# Mutating a minibinder against an MmcQ/YjbR family protein

The target is an MmcQ/YjbR family DNA-binding protein from Pseudomonadota.

Target sequence: MSRAAPDNSFKPTAQSLRDWPEAYRQMDVAAVKEHCSGYPGASSKLYGPPSNILVYYVGGRKFAYFKTSEPEKWRFSVCTSSERFLELTDVPGIKPARYLAKFRWVTIVDVGTVPADYLQELITWSYTKALSGLSKRQQSAIAGKRPNNSFKPKPLRGPAQFRR

Starting binder sequence: QLLRFSEEELEELAFQFTDFLFENGYGPSSSGESREAILARLARFFESQGINLSPEEIRAFLDYLMDDQ

Structure prediction before any mutation:
């Protein structure tokens, strides 16, 4: 099999992850948290000590989580496709997620080692998979049927705007 | 090995089991736990879900989850 497509679309593989220059933009933990929170219908739950896990949900289904304590503090887990699972788990610092590896979850020990565009693609896939597992009614409510990307939140007008 | 659950149902049970672990203080870093301890947690989990499995079925479920590890 070809190791990497040399010049067309930017489609990272396990091999390309090892070869990517340090100059590629990367996300730190704060950026990943902000990204996960930005998906339609996304929420989070912090399970404090002794569990120490921060989980991101859509409609009650998890799509990503961080470990919030040592060792490997801030290691990050997401669901992937079967093909990507095999490629990713050959990369140092990326391993099968405990209990969920059968379902193609991986754990990235340090998110800063993954190029930002690739990591965002992984998270989007995981979110979309979780969303697709919800009822059609839930999916419609979350998507809102509005095609704009808007978080054009209405300015808060004060309590009178929320009398319901 | 009992396969009275579809693959989708097994995935859902695994998701719910991980939530159960988180709720009860067993994060993913509990990798040092004995197999016996993990099986006990699975038994408690299935009981909490109203799912009556034999010890053999519980062991089969754990082996299914850990087969890729």
């Amino acid at each position: 099999m070809s190791r990497a497509a040399p010049d067309n679309s930017f489609k990272p593989t396990a091999q390309s992850l090892r070869d990517w220059p340090e100059a590629y933009r990367q996300m730190d933990v704060a950026a990943v948290k902000e990204h996960c929170s930005g998906y339609p219908g996304a929420s989070s739950k912090l399970y404090g000590p002794p569990s120490n896990i921060l989980v991101y949900y859509v409609g009650g289904r998890k799509f990503a989580y961080f470990k919030t304590s040592e060792p490997e503090k801030w290691r990050f887990s997401v669901c992937t496709s079967s093909e990507r699972f095999l490629e990713l788990t050959d990369v140092p610092g990326i391993k099968p997620a405990r209990y969920l590896a059968k379902f193609r979850w991986v754990t990235i020990v340090d998110v800063g080692t993954v190029p930002a565009d690739y990591l965002q693609e992984l998270i989007t896939w995981s979110y979309t998979k979780a969303l697709s597992g919800l009822s059609k009614r839930q999916q419609s409510a979350i998507a809102g049927k509005r095609p704009n990307n808007s978080f054009k939140p209405k300015p808060l007008r004060g309590p009178a705007q929320f009398r319901r | 090995q009992l396969l009275r659950f579809s693959e989708e149902e097994l995935e859902e049970l695994a998701f719910q089991f991980t939530d159960f672990l988180f709720e009860n203080g067993y994060g993913p870093s509990s990798s040092g736990e004995s197999r016996e301890a993990i099986l006990a947690r699975l038994a408690r989990f299935f009981e909490s879900q109203g799912i009556n499995l034999s010890p053999e079925e519980i062991r089969a479920f754990l082996d299914y989850l850990m087969d890729d590890q």

All structures here are predicted, and every effect on binding is computed from those models rather than measured.

## Design 1: G27L

G27L, in a binder loop, is predicted to weaken binding. Gly27 only grazes the target's Ser51 and Ile53, whereas leucine packs against both, but the binder's Thr18 loses its contact with the target's Tyr99. The added packing may not make up for a disturbance elsewhere. The starting design remains the parent.

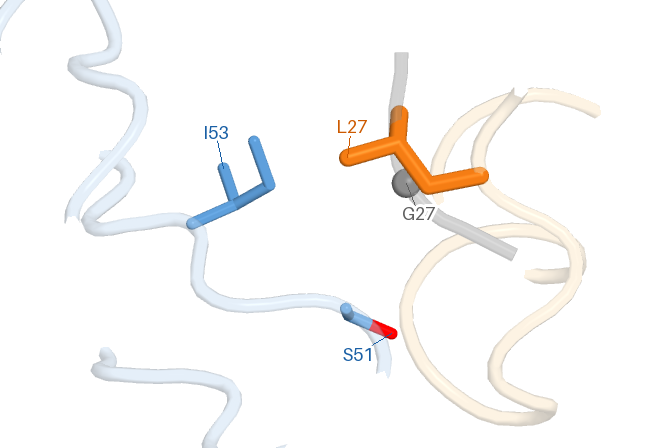
G27L beside the target's Ser51 and Ile53, with the old side chain in gray, the new one in orange and target residues in blue. Here and below, any dashes link polar atoms that lie close in one sampled model; the text goes by what most predictions agree on, which may be fewer bonds.

## Design 2: E7I, L65G and D67N

Predicted affinity falls sharply with E7I, L65G and D67N. In the binder's third helix, Leu65 packs on the target's Phe103, which glycine can hardly reach. Ile7 and Asn67 lose the marginal contacts of their predecessors, the binder shifts, and its Tyr64 also leaves Phe103. Trading a hydrophobic helix residue for glycine is a plausible cause, though the mutations are not separated.

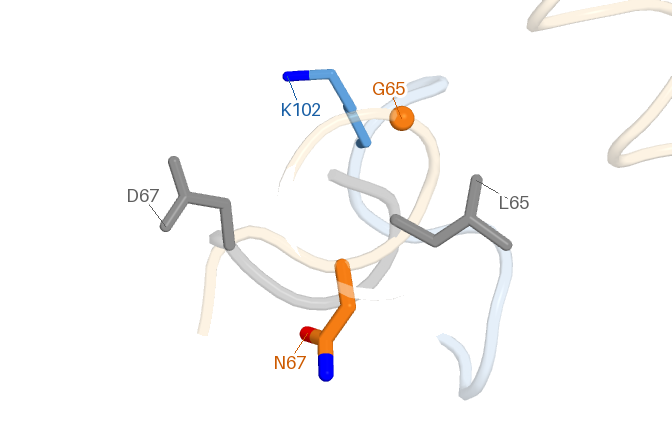
L65G and D67N near the target's Lys102, with the old binder laid onto the new pose.

## Design 3: A14W

A14W, in the binder's first helix, is predicted to be very damaging. Ala14 rests on the target's Phe103. Tryptophan keeps that contact, packs on the target's Tyr99 and hydrogen-bonds to its backbone, but the binder's Phe17, Thr18 and Leu21 all lose their packing on Tyr99. The indole seems to crowd out its neighbors, suggesting that this position suits a small residue.

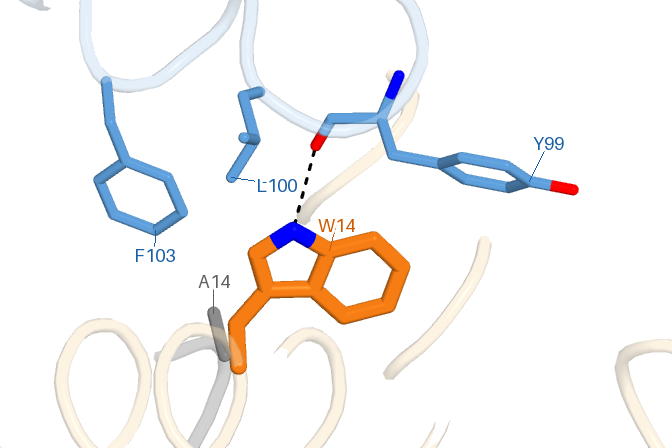
A14W with the target's Tyr99, Leu100 and Phe103, the old binder laid onto the new pose.

## Design 4: F22A

F22A is predicted to be tolerated. Phe22, late in the binder's first helix, lies against the target's Tyr47, Ile53 and Val55. Alanine keeps only the Tyr47 contact and the backbone hydrogen bond to the target's Ser51, while the binder's Pro28 gains packing on the target's Lys67. The ring is apparently dispensable, but removing it brings no advantage, so the parent stands.

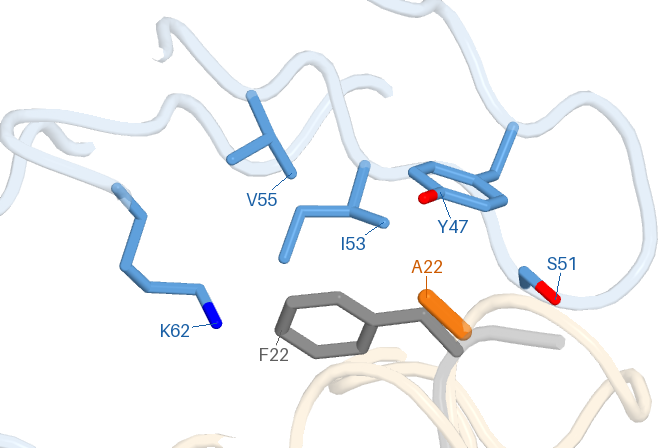
F22A among the target's Tyr47, Ser51, Ile53, Val55 and Lys62.

## Design 5: F22Y

With F22Y, the binder is predicted to bind more tightly. Tyrosine preserves the contacts of phenylalanine and also reaches the target's Lys62. A ring with a polar tip may suit a hydrophobic patch bordered by lysine. The binder's Pro28 again meets the target's Lys67, but it does so with Ala22 too, so that alone is unlikely to explain the gain. This design becomes the parent.

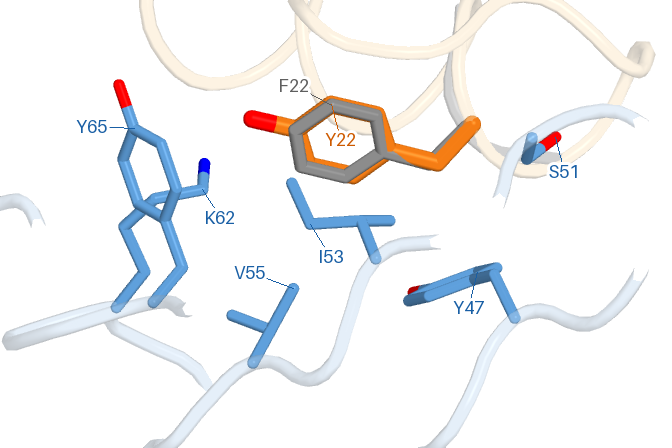
F22Y with the target's Tyr47, Ile53, Val55 and Lys62, the old binder laid onto the new pose.

## Design 6: G25L

G25L is predicted to weaken binding severely. Gly25, just past the binder's first helix, makes a backbone hydrogen bond to the target's Ser51. Leucine loses it and merely brushes the target's Tyr99. The binder moves, and its Glu11 and Glu12 exchange their salt bridges to the target's Lys129 and Arg61 for other partners. The loop probably needs a backbone conformation that comes easily only to glycine.

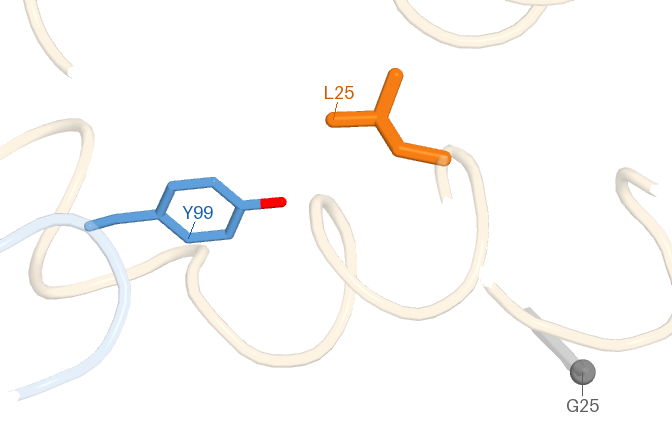
G25L near the target's Tyr99, with the old binder laid onto the new pose.

## Design 7: D19E

Predicted affinity drops with D19E. From the binder's first helix, Asp19 hydrogen-bonds to the target's Tyr57 and forms a salt bridge with its Lys62. Glutamate does neither, and the pose shifts, with the binder's Glu12 now pairing with Lys62. Since the charge is unchanged, the extra methylene presumably puts the carboxylate in the wrong place.

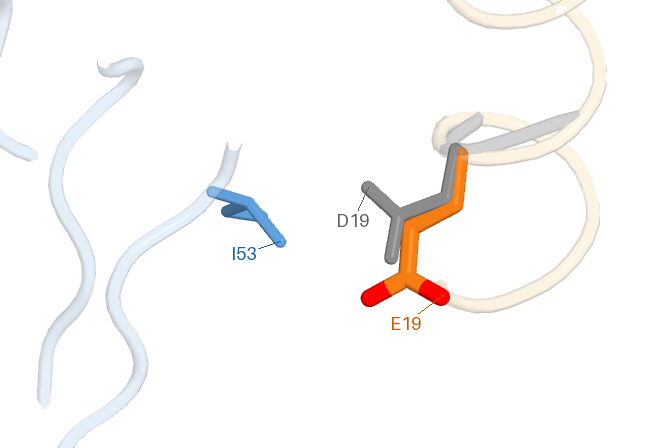
D19E near the target's Ile53, with the old binder laid onto the new pose.

## Design 8: E11L, L13M and P28E

Together, E11L, L13M and P28E leave predicted affinity about the same. Leu11 still packs on the target's Phe103 but gives up the salt bridge to its Lys129, and Met13 touches the target's Phe162 as leucine does. In the binder's loop, Glu28 forms a salt bridge with the target's Arg75 and a hydrogen bond to its Tyr65, while the binder's Phe15 and Tyr26 lose backbone hydrogen bonds. Gains and losses may cancel, and the parent is retained.

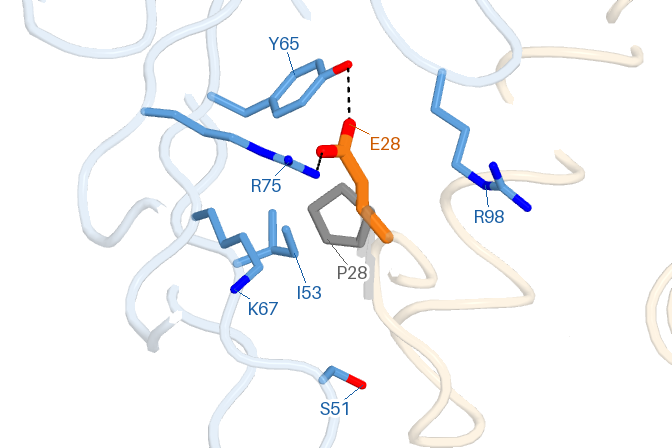
P28E with the target's Ile53, Tyr65, Lys67 and Arg75.

## Design 9: F17L, L21R and S29M

The combination of F17L, L21R and S29M is predicted to bind far more weakly. The binder's Phe17 and Leu21 both pack on the target's Tyr99. Leu17 still does, but Arg21 instead lies against the target's Arg98, bringing like charges together, and Met29 finds no stable partner. The binder shifts and loses its salt bridges to the target's Lys129 and Arg61. Repulsion is a reasonable suspect, although any of the mutations could contribute.

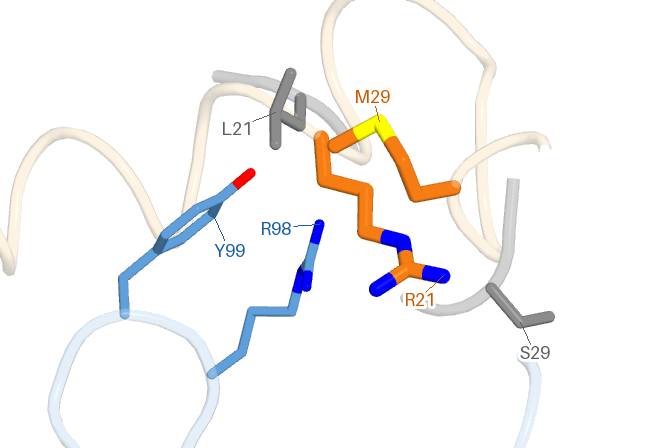
L21R and S29M near the target's Arg98 and Tyr99, with the old binder laid onto the new pose.

## Design 10: F15Y

F15Y is predicted to be advantageous. In the binder's first helix, Phe15 packs on the target's Arg61, Leu100 and Trp105. Tyrosine gives up Arg61, keeps the rest along with the backbone hydrogen bond to the target's Lys62, and adds a hydrogen bond to Trp105. The binder's Asp19 also settles against the target's Tyr57. The site seems to welcome a polar group, and F15Y is carried forward.

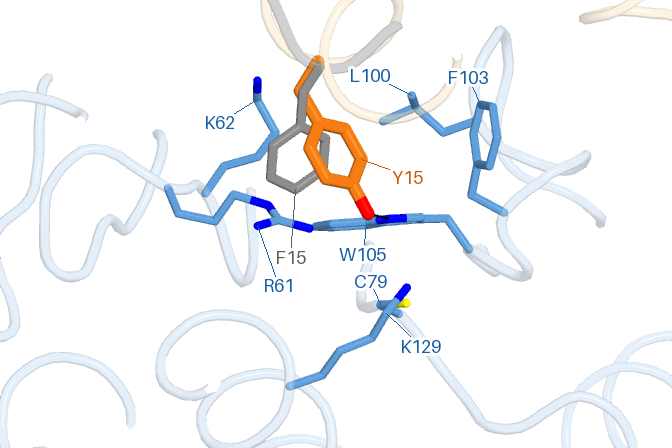
F15Y among the target's Arg61, Lys62, Leu100 and Trp105.

## Design 11: E11D, E23Q and P28L

E11D, E23Q and P28L are predicted to be tolerated as a set. Asp11 stays on the target's Phe103 but no longer pairs with its Lys129, and Gln23 packs on the target's Tyr47 as glutamate does. Leu28 keeps the target's Ile53 and trades its Lys67 and Arg75 for Tyr65. The binder's hydrogen bonds also rearrange, with Tyr22 replacing Asp19 at the target's Tyr57. With no net gain, the parent is unchanged.

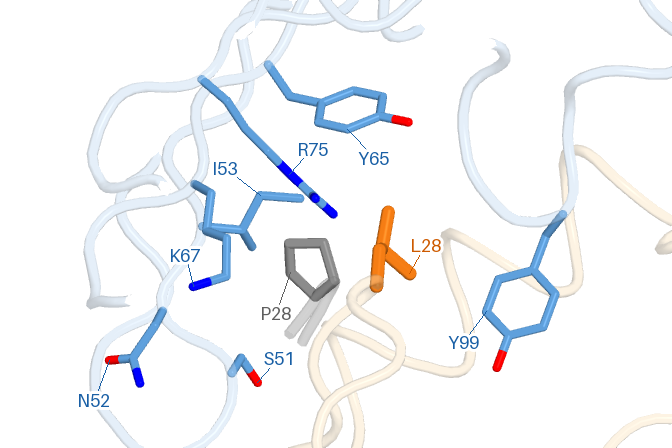
P28L with the target's Ile53, Tyr65, Lys67 and Arg75.

## Design 12: S29E

S29E makes little difference to predicted binding. Ser29, in the binder's loop, touches the target's Lys67, and glutamate keeps this contact while adding a salt bridge to the target's Arg75. An ion pair on a flexible loop may barely repay the cost of ordering and desolvating it. The mutation is not kept.

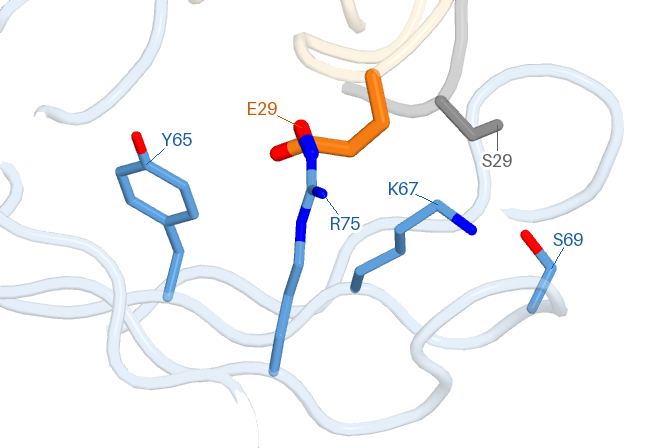
S29E beside the target's Lys67 and Arg75.

## Design 13: Y15D, P28D and D68F

Predicted affinity rises with Y15D, P28D and D68F. Asp15 gives up the ring's contacts with the target's Leu100 and Trp105 and forms a salt bridge with its Lys62. Asp28 retains proline's packing on the target's Ile53 and backbone hydrogen bond to its Arg75, and adds a salt bridge to that arginine. Near the binder's C-terminus, Asp68 scarcely touches the target's Ala101, whereas Phe68 packs on its Phe85, Pro96, Ala101 and Lys102.

The binder's Ser29 and Asp67 also gain backbone hydrogen bonds, to the target's Arg98 and Lys102 respectively. Both charge pairing and hydrophobic burial could help, and their shares cannot be separated. All three mutations pass into the new parent.

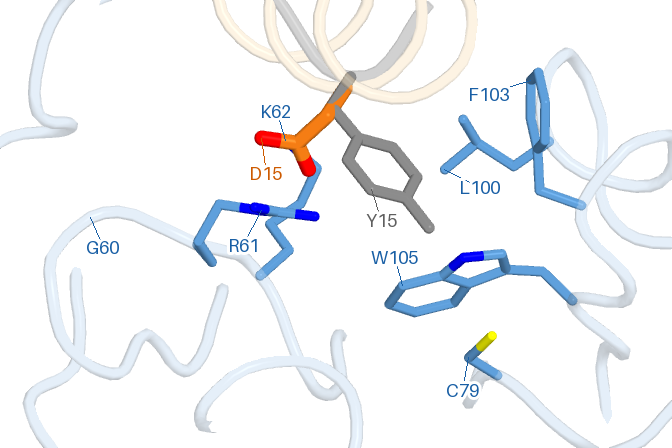
Y15D among the target's Arg61, Lys62, Leu100 and Trp105.

## Design 14: G27D, S29E and D67E

G27D, S29E and D67E together are predicted to be damaging. Asp27 only skims the target's Pro50, Glu29 swaps a backbone hydrogen bond to the target's Arg98 for a salt bridge to its Arg75, and Glu67 loses the backbone bond to the target's Lys102. The binder's Gly25 and Tyr26 also let go of the target's Ser51. New ion pairs apparently fail to replace this backbone anchoring, so the parent stands.

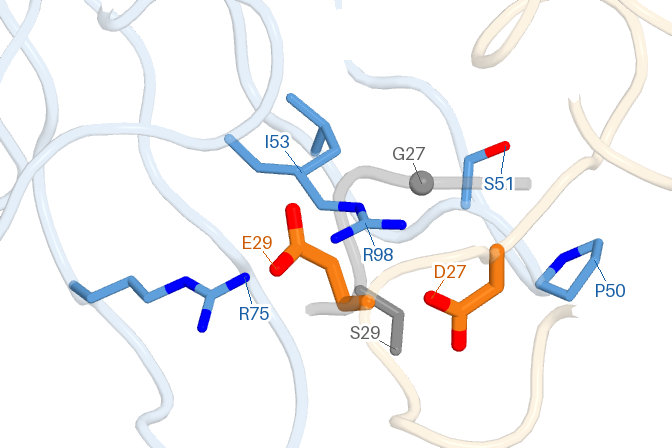
G27D and S29E with the target's Pro50, Ser51, Arg75 and Arg98.

## Design 15: G27D

On its own, G27D is predicted to be neutral. Aspartate packs on the target's Ser51, which glycine only grazes, while the binder's Tyr26 loses its backbone hydrogen bond to that serine. Position 27 can therefore accept a side chain, although neither one tried is predicted to help. The parent keeps Gly27.

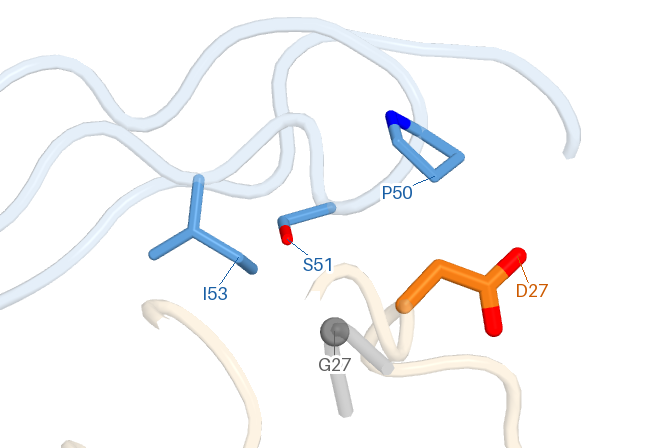
G27D beside the target's Pro50, Ser51 and Ile53.

## Design 16: S29E

Predicted affinity holds steady when S29E is made alone in the current parent. Glutamate preserves serine's backbone hydrogen bond to the target's Arg98 and pairs with its Lys67, while the binder's Asp28 slips off the target's Ile53. The mutation is not adopted. Since G27D and S29E are each tolerated, the loss in design 14 probably comes from D67E or from the combination, which places three acids in a row.

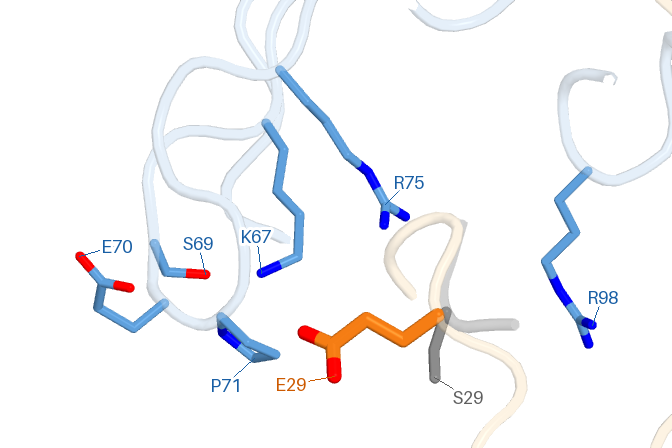
S29E with the target's Lys67, Arg75 and Arg98.

## Design 17: F17W

F17W is predicted to be tolerated. Tryptophan packs on the target's Tyr99 as phenylalanine does. The binder's Ile38 gains a contact with that tyrosine and its Thr18 loses one, while its Asp28 and Ser29 lose backbone hydrogen bonds. There seems to be room for a larger ring but no net reward, so Phe17 stays.

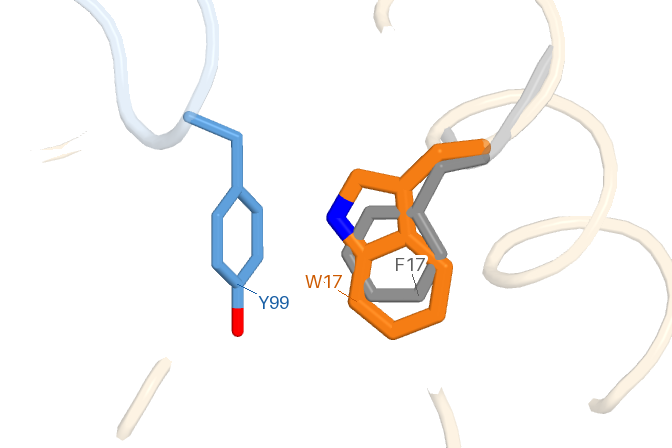
F17W against the target's Tyr99.

## Design 18: F17V

Predicted affinity falls steeply with F17V. Valine makes no lasting contact with the target, leaving its Tyr99 without the cover of the binder's Phe17, and the binder's Leu65 comes off the target's Phe103. Given that tryptophan is tolerated, position 17 probably needs enough bulk to reach Tyr99. A β-branched residue may also sit poorly in this helix. The parent is retained.

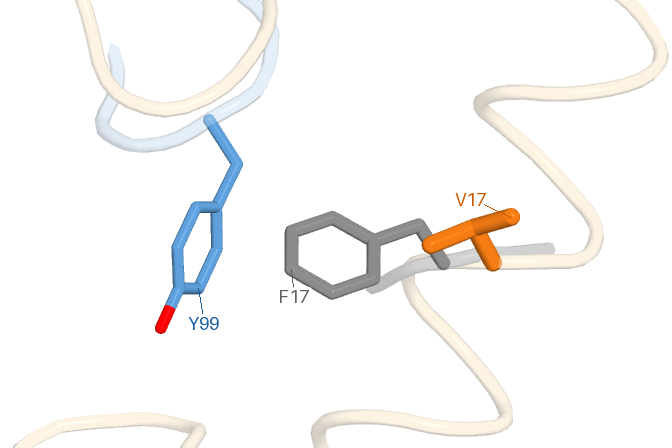
F17V near the target's Tyr99.

## Design 19: L13N

L13N is predicted to weaken binding greatly. Neither Leu13 in this parent nor its replacement touches the target consistently, so direct contacts do not explain the result. The pose shifts, and the binder's Asp28, Ser29 and Asp67 lose their backbone hydrogen bonds to the target. Perhaps leucine supports the binder's first helix, which polar asparagine, a poor helix former, would do less well.

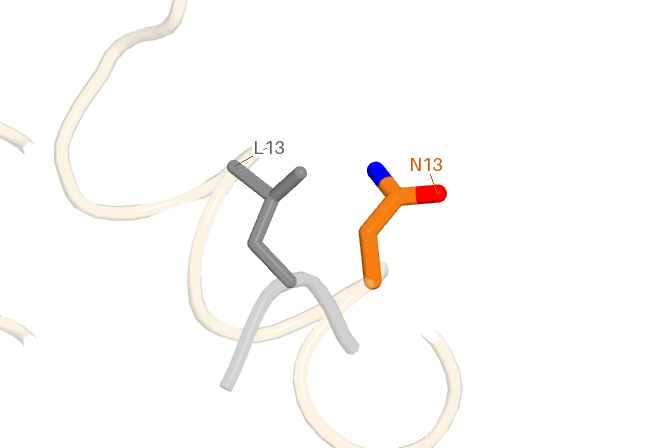
L13N, with the old binder laid onto the new pose and no target residue close enough to draw.

## The final design

Design 13 is the best of the run. It differs from the start by F15D (by way of tyrosine), F22Y, P28D and D68F, and is predicted to bind far more tightly, with a confidently modelled interface.

Final binder sequence: QLLRFSEEELEELADQFTDFLYENGYGDSSSGESREAILARLARFFESQGINLSPEEIRAFLDYLMDFQ

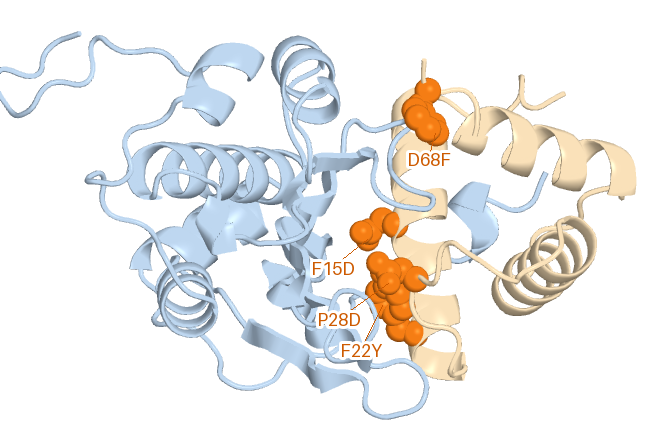
The whole final complex, with the target in pale blue, the binder in pale orange and the side chains that differ from the start as orange spheres.

## What this target wants from a binder

The predictions favor hydrophobic cover for the target's Tyr99 and Phe103. On the binder, this means a large aromatic at 17, a small residue at 14, and retention of Thr18, Leu21, Tyr64, Leu65 and Met66. Tyrosine is the preferred residue at binder position 22, against the target's Tyr47, Ile53 and Val55. The binder's Phe68 extends the packing to the target's Phe85 and Pro96.

Around this core, the models favor well-placed acids: the binder's Asp15 and Asp19 at the target's Lys62, and its Asp28 at the target's Arg75. Aspartate is preferred to glutamate at 19, while the evidence for Asp15, Asp28 and Phe68 is joint. Further acids at binder positions 27 and 29 bring no predicted gain. The loop's backbone hydrogen bonds to the target's Ser51 seem worth protecting, especially that of the binder's Gly25.

The predictions argue against tryptophan at binder position 14, valine at 17, leucine at 25 or 27, and asparagine at 13, even though that last position makes no steady contact with the target in the final model. Less certainly, because they appear only in combinations, they also discourage glycine at 65 and a positive charge at 21 beside the target's Arg98.